Engineer: How does an antibody grip a surface crowded with acidic side chains, which are costly to strip of water, and interspersed with aromatic and aliphatic ones? That is the problem at this site on a DUF6429 family protein from a Streptococcus species.

The target sequence is: MVKRSAEQAQLDLTLALMYLNRFRERLPKSWGDVKAPYQSWKDYDFDVINQLDEDALIYQSSHRAKYITLTEDGIARAKAILSELEIEDFDF

The starting antibody Fv is: VH: EVQLQESGPGLVQPSQSLSITCTVSGFSLSSYAVHWVRQSPGKGLEWLGVIYSQGTEAYNAAFISRLSISKDNSKSQVFFKMNSLQTNDTAIYFCVRMLKSSLSLAYWGQGTLVTVSA VL: DVLMTQTPLSLPVSLGDQASISCRSSQTLILGDGDSFLEWYLQKPGQSPKLLIYKVSNRASGVPDRFSGSGSGTDFTLKISRVEAADLGVYYCFQSVHSPRTFGGGTKLEIK

In silico complex, binder last:
Amino acid sequence: MVKRSAEQAQLDLTLALMYLNRFRERLPKSWGDVKAPYQSWKDYDFDVINQLDEDALIYQSSHRAKYITLTEDGIARAKAILSELEIEDFDF
Amino acid sequence: EVQLQESGPGLVQPSQSLSITCTVSGFSLSSYAVHWVRQSPGKGLEWLGVIYSQGTEAYNAAFISRLSISKDNSKSQVFFKMNSLQTNDTAIYFCVRMLKSSLSLAYWGQGTLVTVSA
Amino acid sequence: DVLMTQTPLSLPVSLGDQASISCRSSQTLILGDGDSFLEWYLQKPGQSPKLLIYKVSNRASGVPDRFSGSGSGTDFTLKISRVEAADLGVYYCFQSVHSPRTFGGGTKLEIK
């Protein structure tokens, strides 16, 4: 495993944790198979959140929003980090 | 002023590798992702992949087996390498910086034409 | 992959006409609190694409107000209220919500 800087690790581990702590709004069953995007609460360092948002690995609708949304890129990156760390992935 | 400029070989023979260098100015590669897009007559505009600010990459699944992207932040350069070129890889190749708040490809290089000819 | 279907493929106009270009996506383009992420680009001959519209209806810096975007769900429209010579070229819609990011096939705006 290639060593990463502390700054890179903070970004990677925070993104992986956002994924592990993800949640999804329940949508009315009358909407069929439409699924809400995955989200995570903003319980993390704001500079880290802002850099992940800058890379489009997450999306924040405003700096004042209480949560972020995981993008498909962010989910894919989080899964790669989990795999590298040998952490089991899961579905709801 | 944000600028990106691609430098490539022009002509490549089939089965050989393509290397393109994107030189950027007006922003730091340590703070912004850089994307790669190509434009070809057969497939139009195609997104190929990205290198994130922290140096990891993601690729379009159609290209993942033969594409690698890397960078040198201190030189403000992003490197694109694609192996096993065929004639349908003939395209204009662009490096692009995203505008974060809109998830849009706001800053494009001029593009470099790569022709794959037997 | 999300298919982005543009119509028409070619749109001949006279200068001063209104032009309307359609883009349909095979999936919804919603991210976050109901924001839709559909972009429009103009590529003039010999140039790189330039961003015109982001998030469906927001004009990029320097884009004149005769350009307007609208739409929701999977159906999106770009309108040009009074076509000028500088508006000629190929228009592309683009989505960045789903991986891989995908472009429409293009609509060529040209003089009759």

Analyst: Every structure and binding outcome here is computed rather than measured. H: and L: mark the antibody's heavy and light chains, unprefixed residues belong to the target, and numbering is sequential along each chain. Each step is compared with the current lead, initially the starting design.

Engineer: In CDR-L3, L:Val97 only grazes Glu72. Sort L:Val97 to Glu into one of three bins: stronger binder, weaker binder, or no change.

Analyst: A far weaker binder is predicted, with no reliable placement on the target. The added carboxylate may be repelled by Glu72 and Asp73. Valine stays.

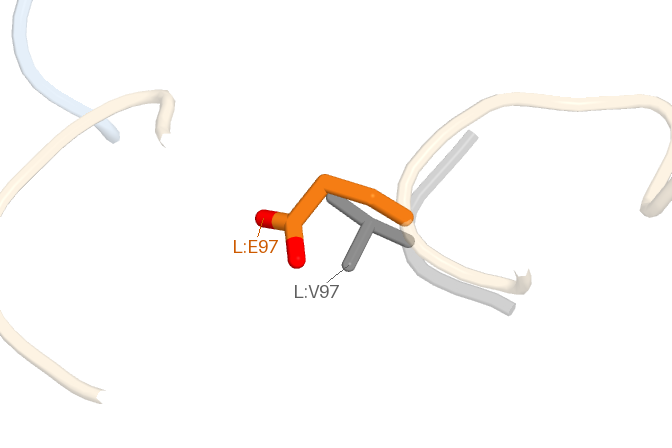
L:Val97 to Glu is overlaid on the earlier pose, with the old side chain gray, the new one orange, and no target residue (blue in close-ups) near enough to draw. In every panel, a dashed line is a polar contact in that particular model; only those that persist from model to model count as bonds in the text.

Engineer: L:Leu31 in CDR-L1 rests against Tyr59 and Thr71. What's the likely effect of L:Leu31 to Tyr?

Analyst: A predicted loss in binding, so leucine stays. Tyrosine adds contact with Pro37 and Thr69 and hydrogen-bonds to the backbone of Leu70 and Thr71, while L:Asp35 loses its bond to Tyr59. The ring may displace the loop, but the contacts don't clearly explain the loss.

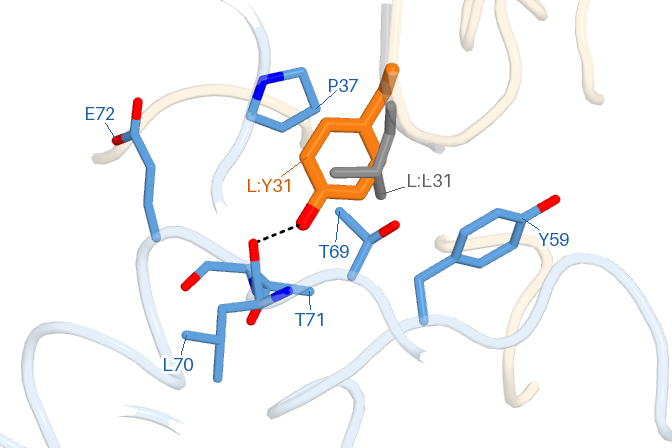
L:Leu31 to Tyr is shown with Pro37, Tyr59, Thr69, Leu70 and Thr71.

Engineer: H:Tyr32 in CDR-H1 leans on Glu54. Describe the binding consequence of H:Tyr32 to Val.

Analyst: None, as modelled. Valine also reaches Glu54, suggesting the ring is dispensable. The current lead stands.

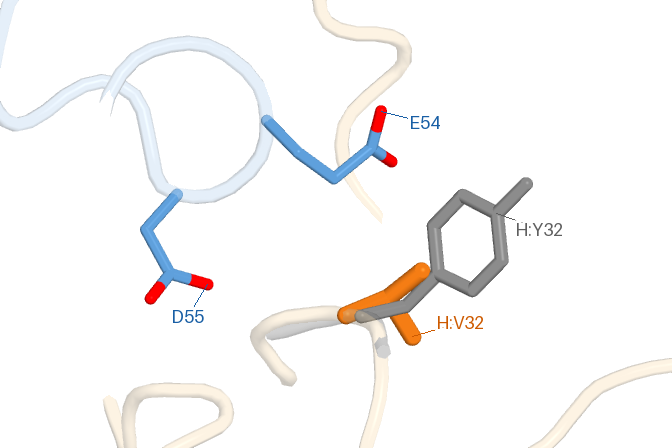
H:Tyr32 to Val appears beside Glu54 and Asp55.

Engineer: H:Ser30 in CDR-H1 brushes Gln51, and H:Ser53 in CDR-H2 hydrogen-bonds to Gln51 and Asp55, with a backbone bond to Asp55 too. Does H:Ser30 to His plus H:Ser53 to His hurt or help binding?

Analyst: It hurts predicted binding badly and is dropped. No dependable bound arrangement emerges. Histidine may be too bulky for the niche of H:Ser53, though either mutation could be responsible.

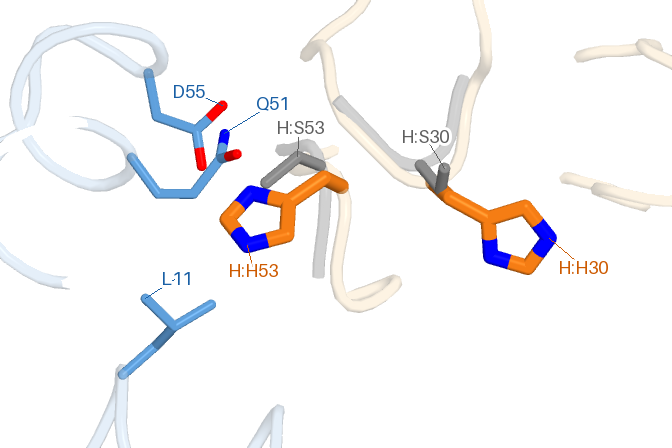
H:Ser30 to His and H:Ser53 to His are overlaid on the earlier pose near Leu11, Gln51 and Asp55.

Engineer: H:Gln54 in CDR-H2 lies against Gln8. Is H:Gln54 to Arg a stronger binder, a weaker one, or no change?

Analyst: Far weaker by prediction, so glutamine stays. The modelled complex is too uncertain to supply a reason. Perhaps arginine fits poorly here, however acidic the wider surface is.

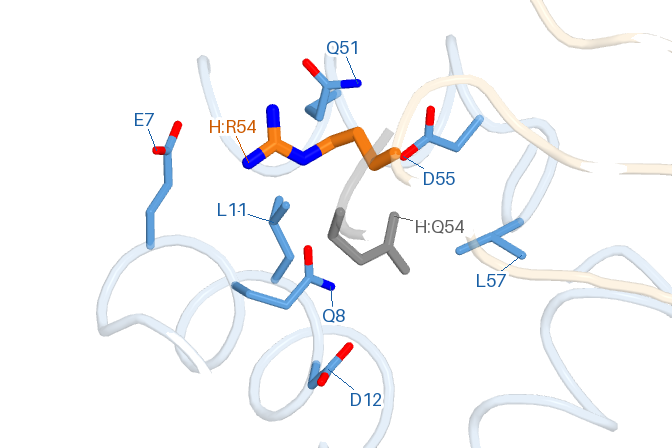
H:Gln54 to Arg is drawn with Glu7, Gln8, Leu11, Asp12 and Asp55.

Engineer: H:Ser101 in CDR-H3 scarcely reaches Tyr59. What's the likely effect of H:Ser101 to Leu?

Analyst: A predicted gain in binding, and this becomes the current lead. Leucine still only skims Tyr59, and L:Asp35 loses its hydrogen bond to that residue, so the contacts leave the gain unexplained.

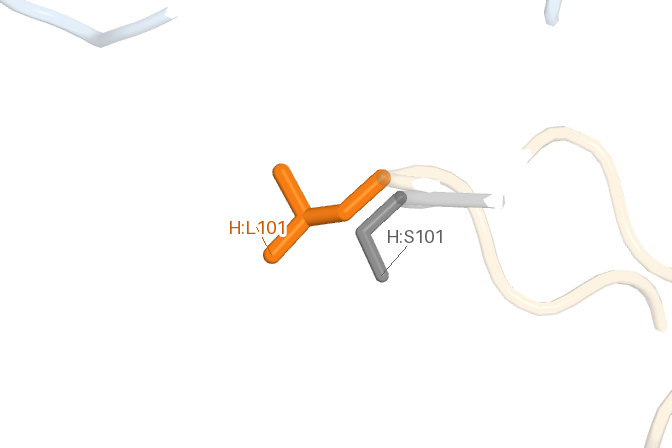
H:Ser101 to Leu is shown with no target residue close enough to draw.

Engineer: L:Ile30 in CDR-L1 has no consistent contact with the target. Give me a verdict on L:Ile30 to Tyr.

Analyst: Improvement, in the prediction, and it is carried forward. Tyrosine hydrogen-bonds to Glu25 and settles against it, Leu27, Trp31 and Pro37. Nearby, L:Asp33 trades a bond to Tyr67 for a backbone bond to Glu25, bringing like charges close. The gain probably comes from the ring covering a hydrophobic patch that isoleucine misses.

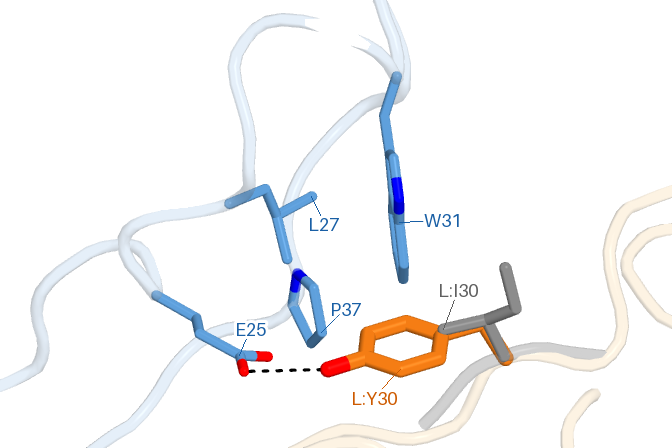
L:Ile30 to Tyr appears with Glu25, Leu27, Trp31 and Pro37.

Engineer: H:Ser53 bonds to Gln51 and Asp55, while H:Leu101 grazes Asp53, Tyr59 and Gln60. Does H:Ser53 to Pro with H:Leu101 to Phe hurt or help?

Analyst: It hurts computed binding, and neither is kept. Proline hardly meets Asp55, phenylalanine finds no steady partner, and H:Ser31, H:Tyr32 and H:Gln54 lose contacts too. Proline has neither a hydroxyl nor a backbone NH to donate, which plausibly loosens this region, though phenylalanine may share the blame.

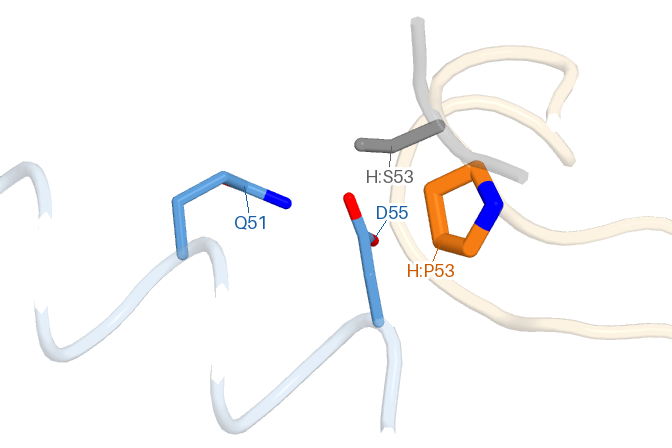
H:Ser53 to Pro is shown beside Gln51 and Asp55.

Engineer: H:Thr56 in CDR-H2 touches Arg77, and L:His98 in CDR-L3 sits against Glu72 and hydrogen-bonds to it. Sort H:Thr56 to Tyr plus L:His98 to Asn: stronger, weaker, or no change.

Analyst: No real change is predicted, so the current lead stands. Tyrosine keeps the Arg77 contact, while asparagine nearly lets go of Glu72. New hydrogen bonds from H:Tyr52 to Asp73 and L:Asp33 to Gln39 may compensate.

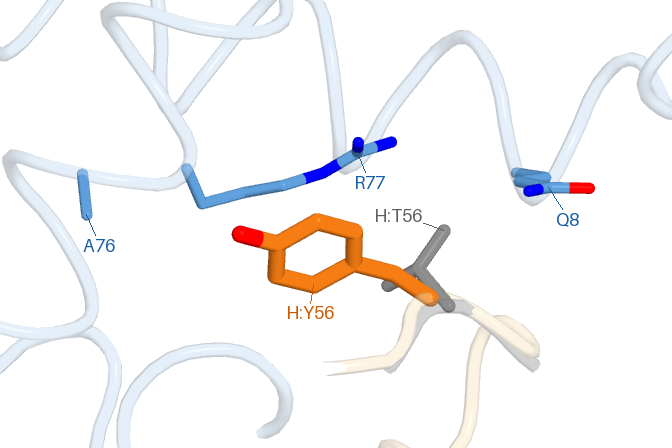
H:Thr56 to Tyr is drawn with Gln8, Ala76 and Arg77.

Engineer: L:Gly32 in CDR-L1 lightly brushes Glu25, Pro37, Tyr59 and Thr69. What's the likely effect of L:Gly32 to Ile?

Analyst: Likely no real change in modelled binding, and glycine stays. Isoleucine nestles against Pro37, Tyr59 and Thr69, but L:Tyr30 loses its Glu25 bond and other contacts shift. The gains and losses may cancel.

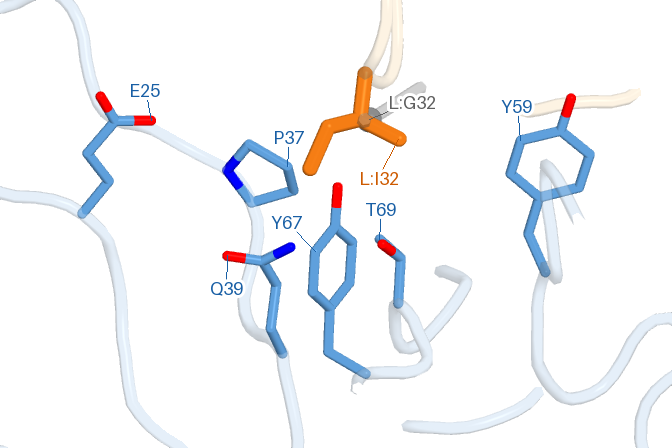
L:Gly32 to Ile appears with Glu25, Pro37, Tyr59 and Thr69.

Engineer: L:Tyr30 bonds to Glu25 and covers Leu27, Trp31 and Pro37. What follows from L:Tyr30 to Arg?

Analyst: Decline, as computed, so tyrosine stays. Arginine could in principle pair with Glu25, yet makes no lasting target contact. This patch seems to prefer a ring to a flexible cation.

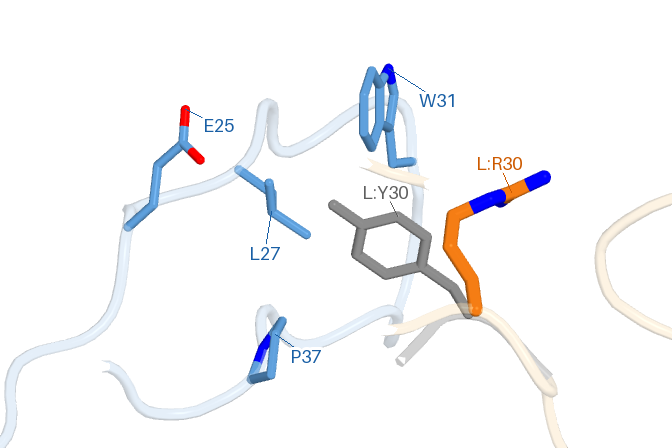
L:Tyr30 to Arg is shown with Glu25, Leu27, Trp31 and Pro37.

Engineer: With L:Tyr30 on that patch and H:Ser53 bonded to Gln51 and Asp55, does H:Ser53 to Asn plus L:Tyr30 to Lys hurt or help?

Analyst: It hurts severely in the prediction, leaving no trustworthy pose, and is dropped. Both contact regions are probably disturbed at once, but their shares cannot be separated.

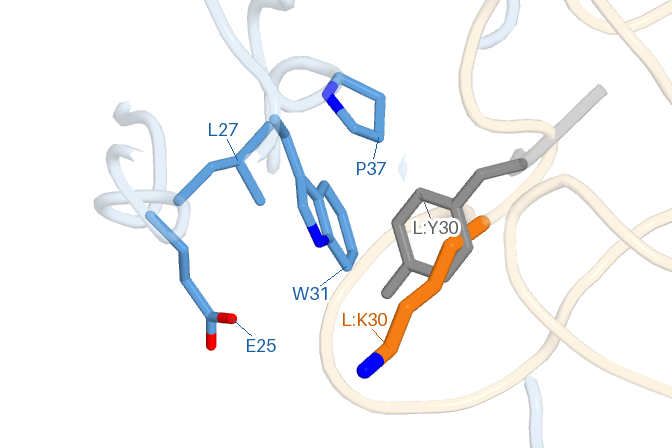
L:Tyr30 to Lys is drawn beside Glu25, Leu27, Trp31 and Pro37.

Engineer: H:Tyr52 in CDR-H2 lies across Asp55 and Leu57. Which bin takes H:Tyr52 to Phe: stronger, weaker, or no change?

Analyst: No appreciable change is expected, and the current lead stands. Phenylalanine keeps both contacts and also meets Asp73, so the hydroxyl appears unnecessary.

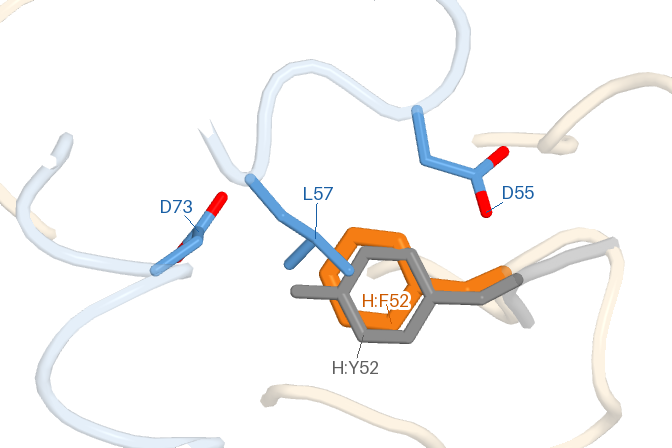
H:Tyr52 to Phe appears with Asp55, Leu57 and Asp73.

Engineer: H:Ser31 in CDR-H1 makes a backbone hydrogen bond to Gln51, and L:Phe37 in CDR-L1 presses on Tyr59. What's the likely effect of H:Ser31 to Gly with L:Phe37 to Met?

Analyst: A predicted gain in binding, and both join the current lead. Each keeps its predecessor's contact. L:Asp33 gains a bond to Gln39, while H:Gln54 loses a backbone bond to Gln8 and L:His98 sits less closely against Glu72. Added flexibility might ease the fit, but the contacts offer no clear explanation, and neither mutation can be credited alone.

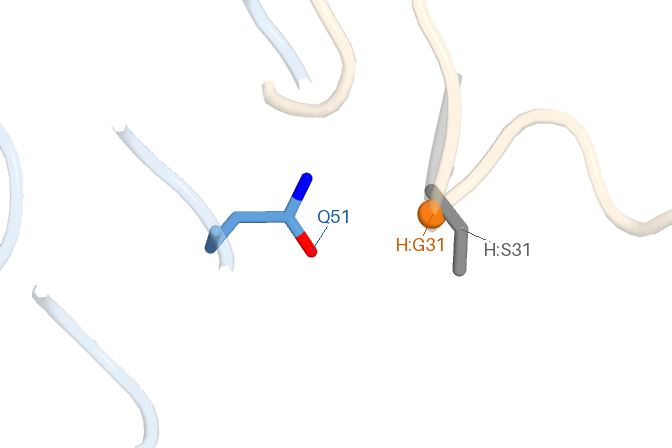
H:Ser31 to Gly is shown next to Gln51.

Engineer: L:Asp33 in CDR-L1 hydrogen-bonds to Gln39 and Ser61, and makes a backbone bond to Glu25 despite their like charges. Does L:Asp33 to His hurt or help?

Analyst: It hurts predicted binding, so aspartate stays. Histidine contacts Tyr59, Ser61 and Tyr67, bonding to Ser61 and the Tyr67 backbone, but gives up Glu25 and Gln39. Those bonds may be worth more than relief from the repulsion.

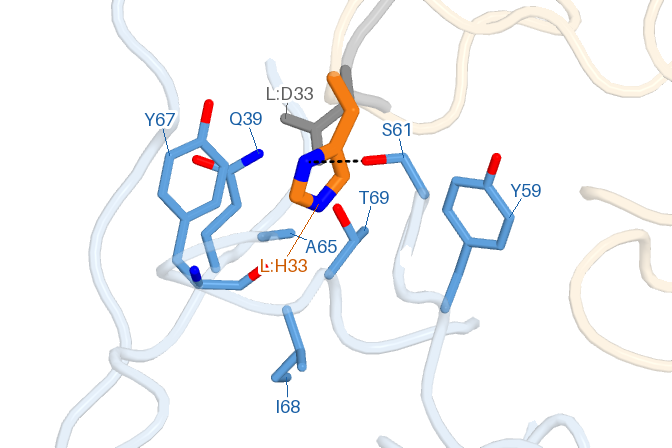
L:Asp33 to His is drawn with Gln39, Tyr59, Ser61 and Tyr67.

Engineer: Which design comes out best overall?

Analyst: The one carrying H:Ser101 to Leu, L:Ile30 to Tyr, H:Ser31 to Gly and L:Phe37 to Met. It is predicted to bind far better than the start, with a confidently modelled interface.

Its sequence is: VH: EVQLQESGPGLVQPSQSLSITCTVSGFSLSGYAVHWVRQSPGKGLEWLGVIYSQGTEAYNAAFISRLSISKDNSKSQVFFKMNSLQTNDTAIYFCVRMLKLSLSLAYWGQGTLVTVSA VL: DVLMTQTPLSLPVSLGDQASISCRSSQTLYLGDGDSMLEWYLQKPGQSPKLLIYKVSNRASGVPDRFSGSGSGTDFTLKISRVEAADLGVYYCFQSVHSPRTFGGGTKLEIK

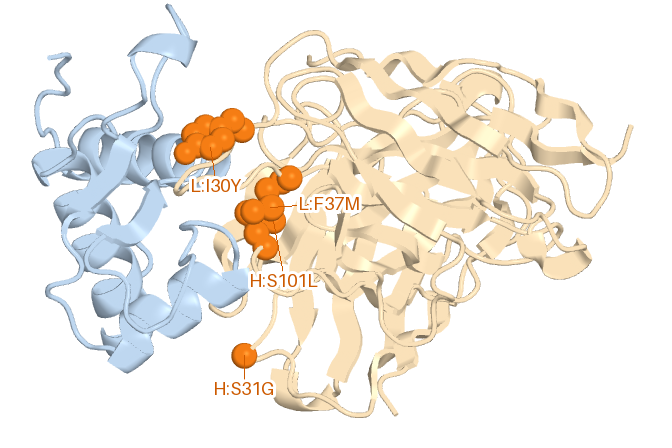
The final complex shows the target in pale blue and the binder in pale orange, with side chains that differ from the start as orange spheres.

Engineer: So what does this target want from a binder?

Analyst: The predictions favor tyrosine at L:30 over the Leu27, Trp31 and Pro37 patch, and aspartate at L:33 among its polar partners. Around Tyr59 they favor leucine at L:31 and H:101, plus methionine at L:37 when paired with glycine at H:31. The small hydrogen-bonding H:Ser53 looks worth keeping against Gln51 and Asp55, although its replacements all come with a second mutation. CDR-L3 holds Glu72 and Asp73 through hydrogen bonds and a salt bridge from L:Arg101, while H:32, H:52 and L:32 tolerate the nonpolar replacements tried.

They disfavor an acid at L:97, tyrosine at L:31, and arginine at H:54 or L:30. On this acidic surface, neither extra positive charge nor extra contact guarantees better predicted binding.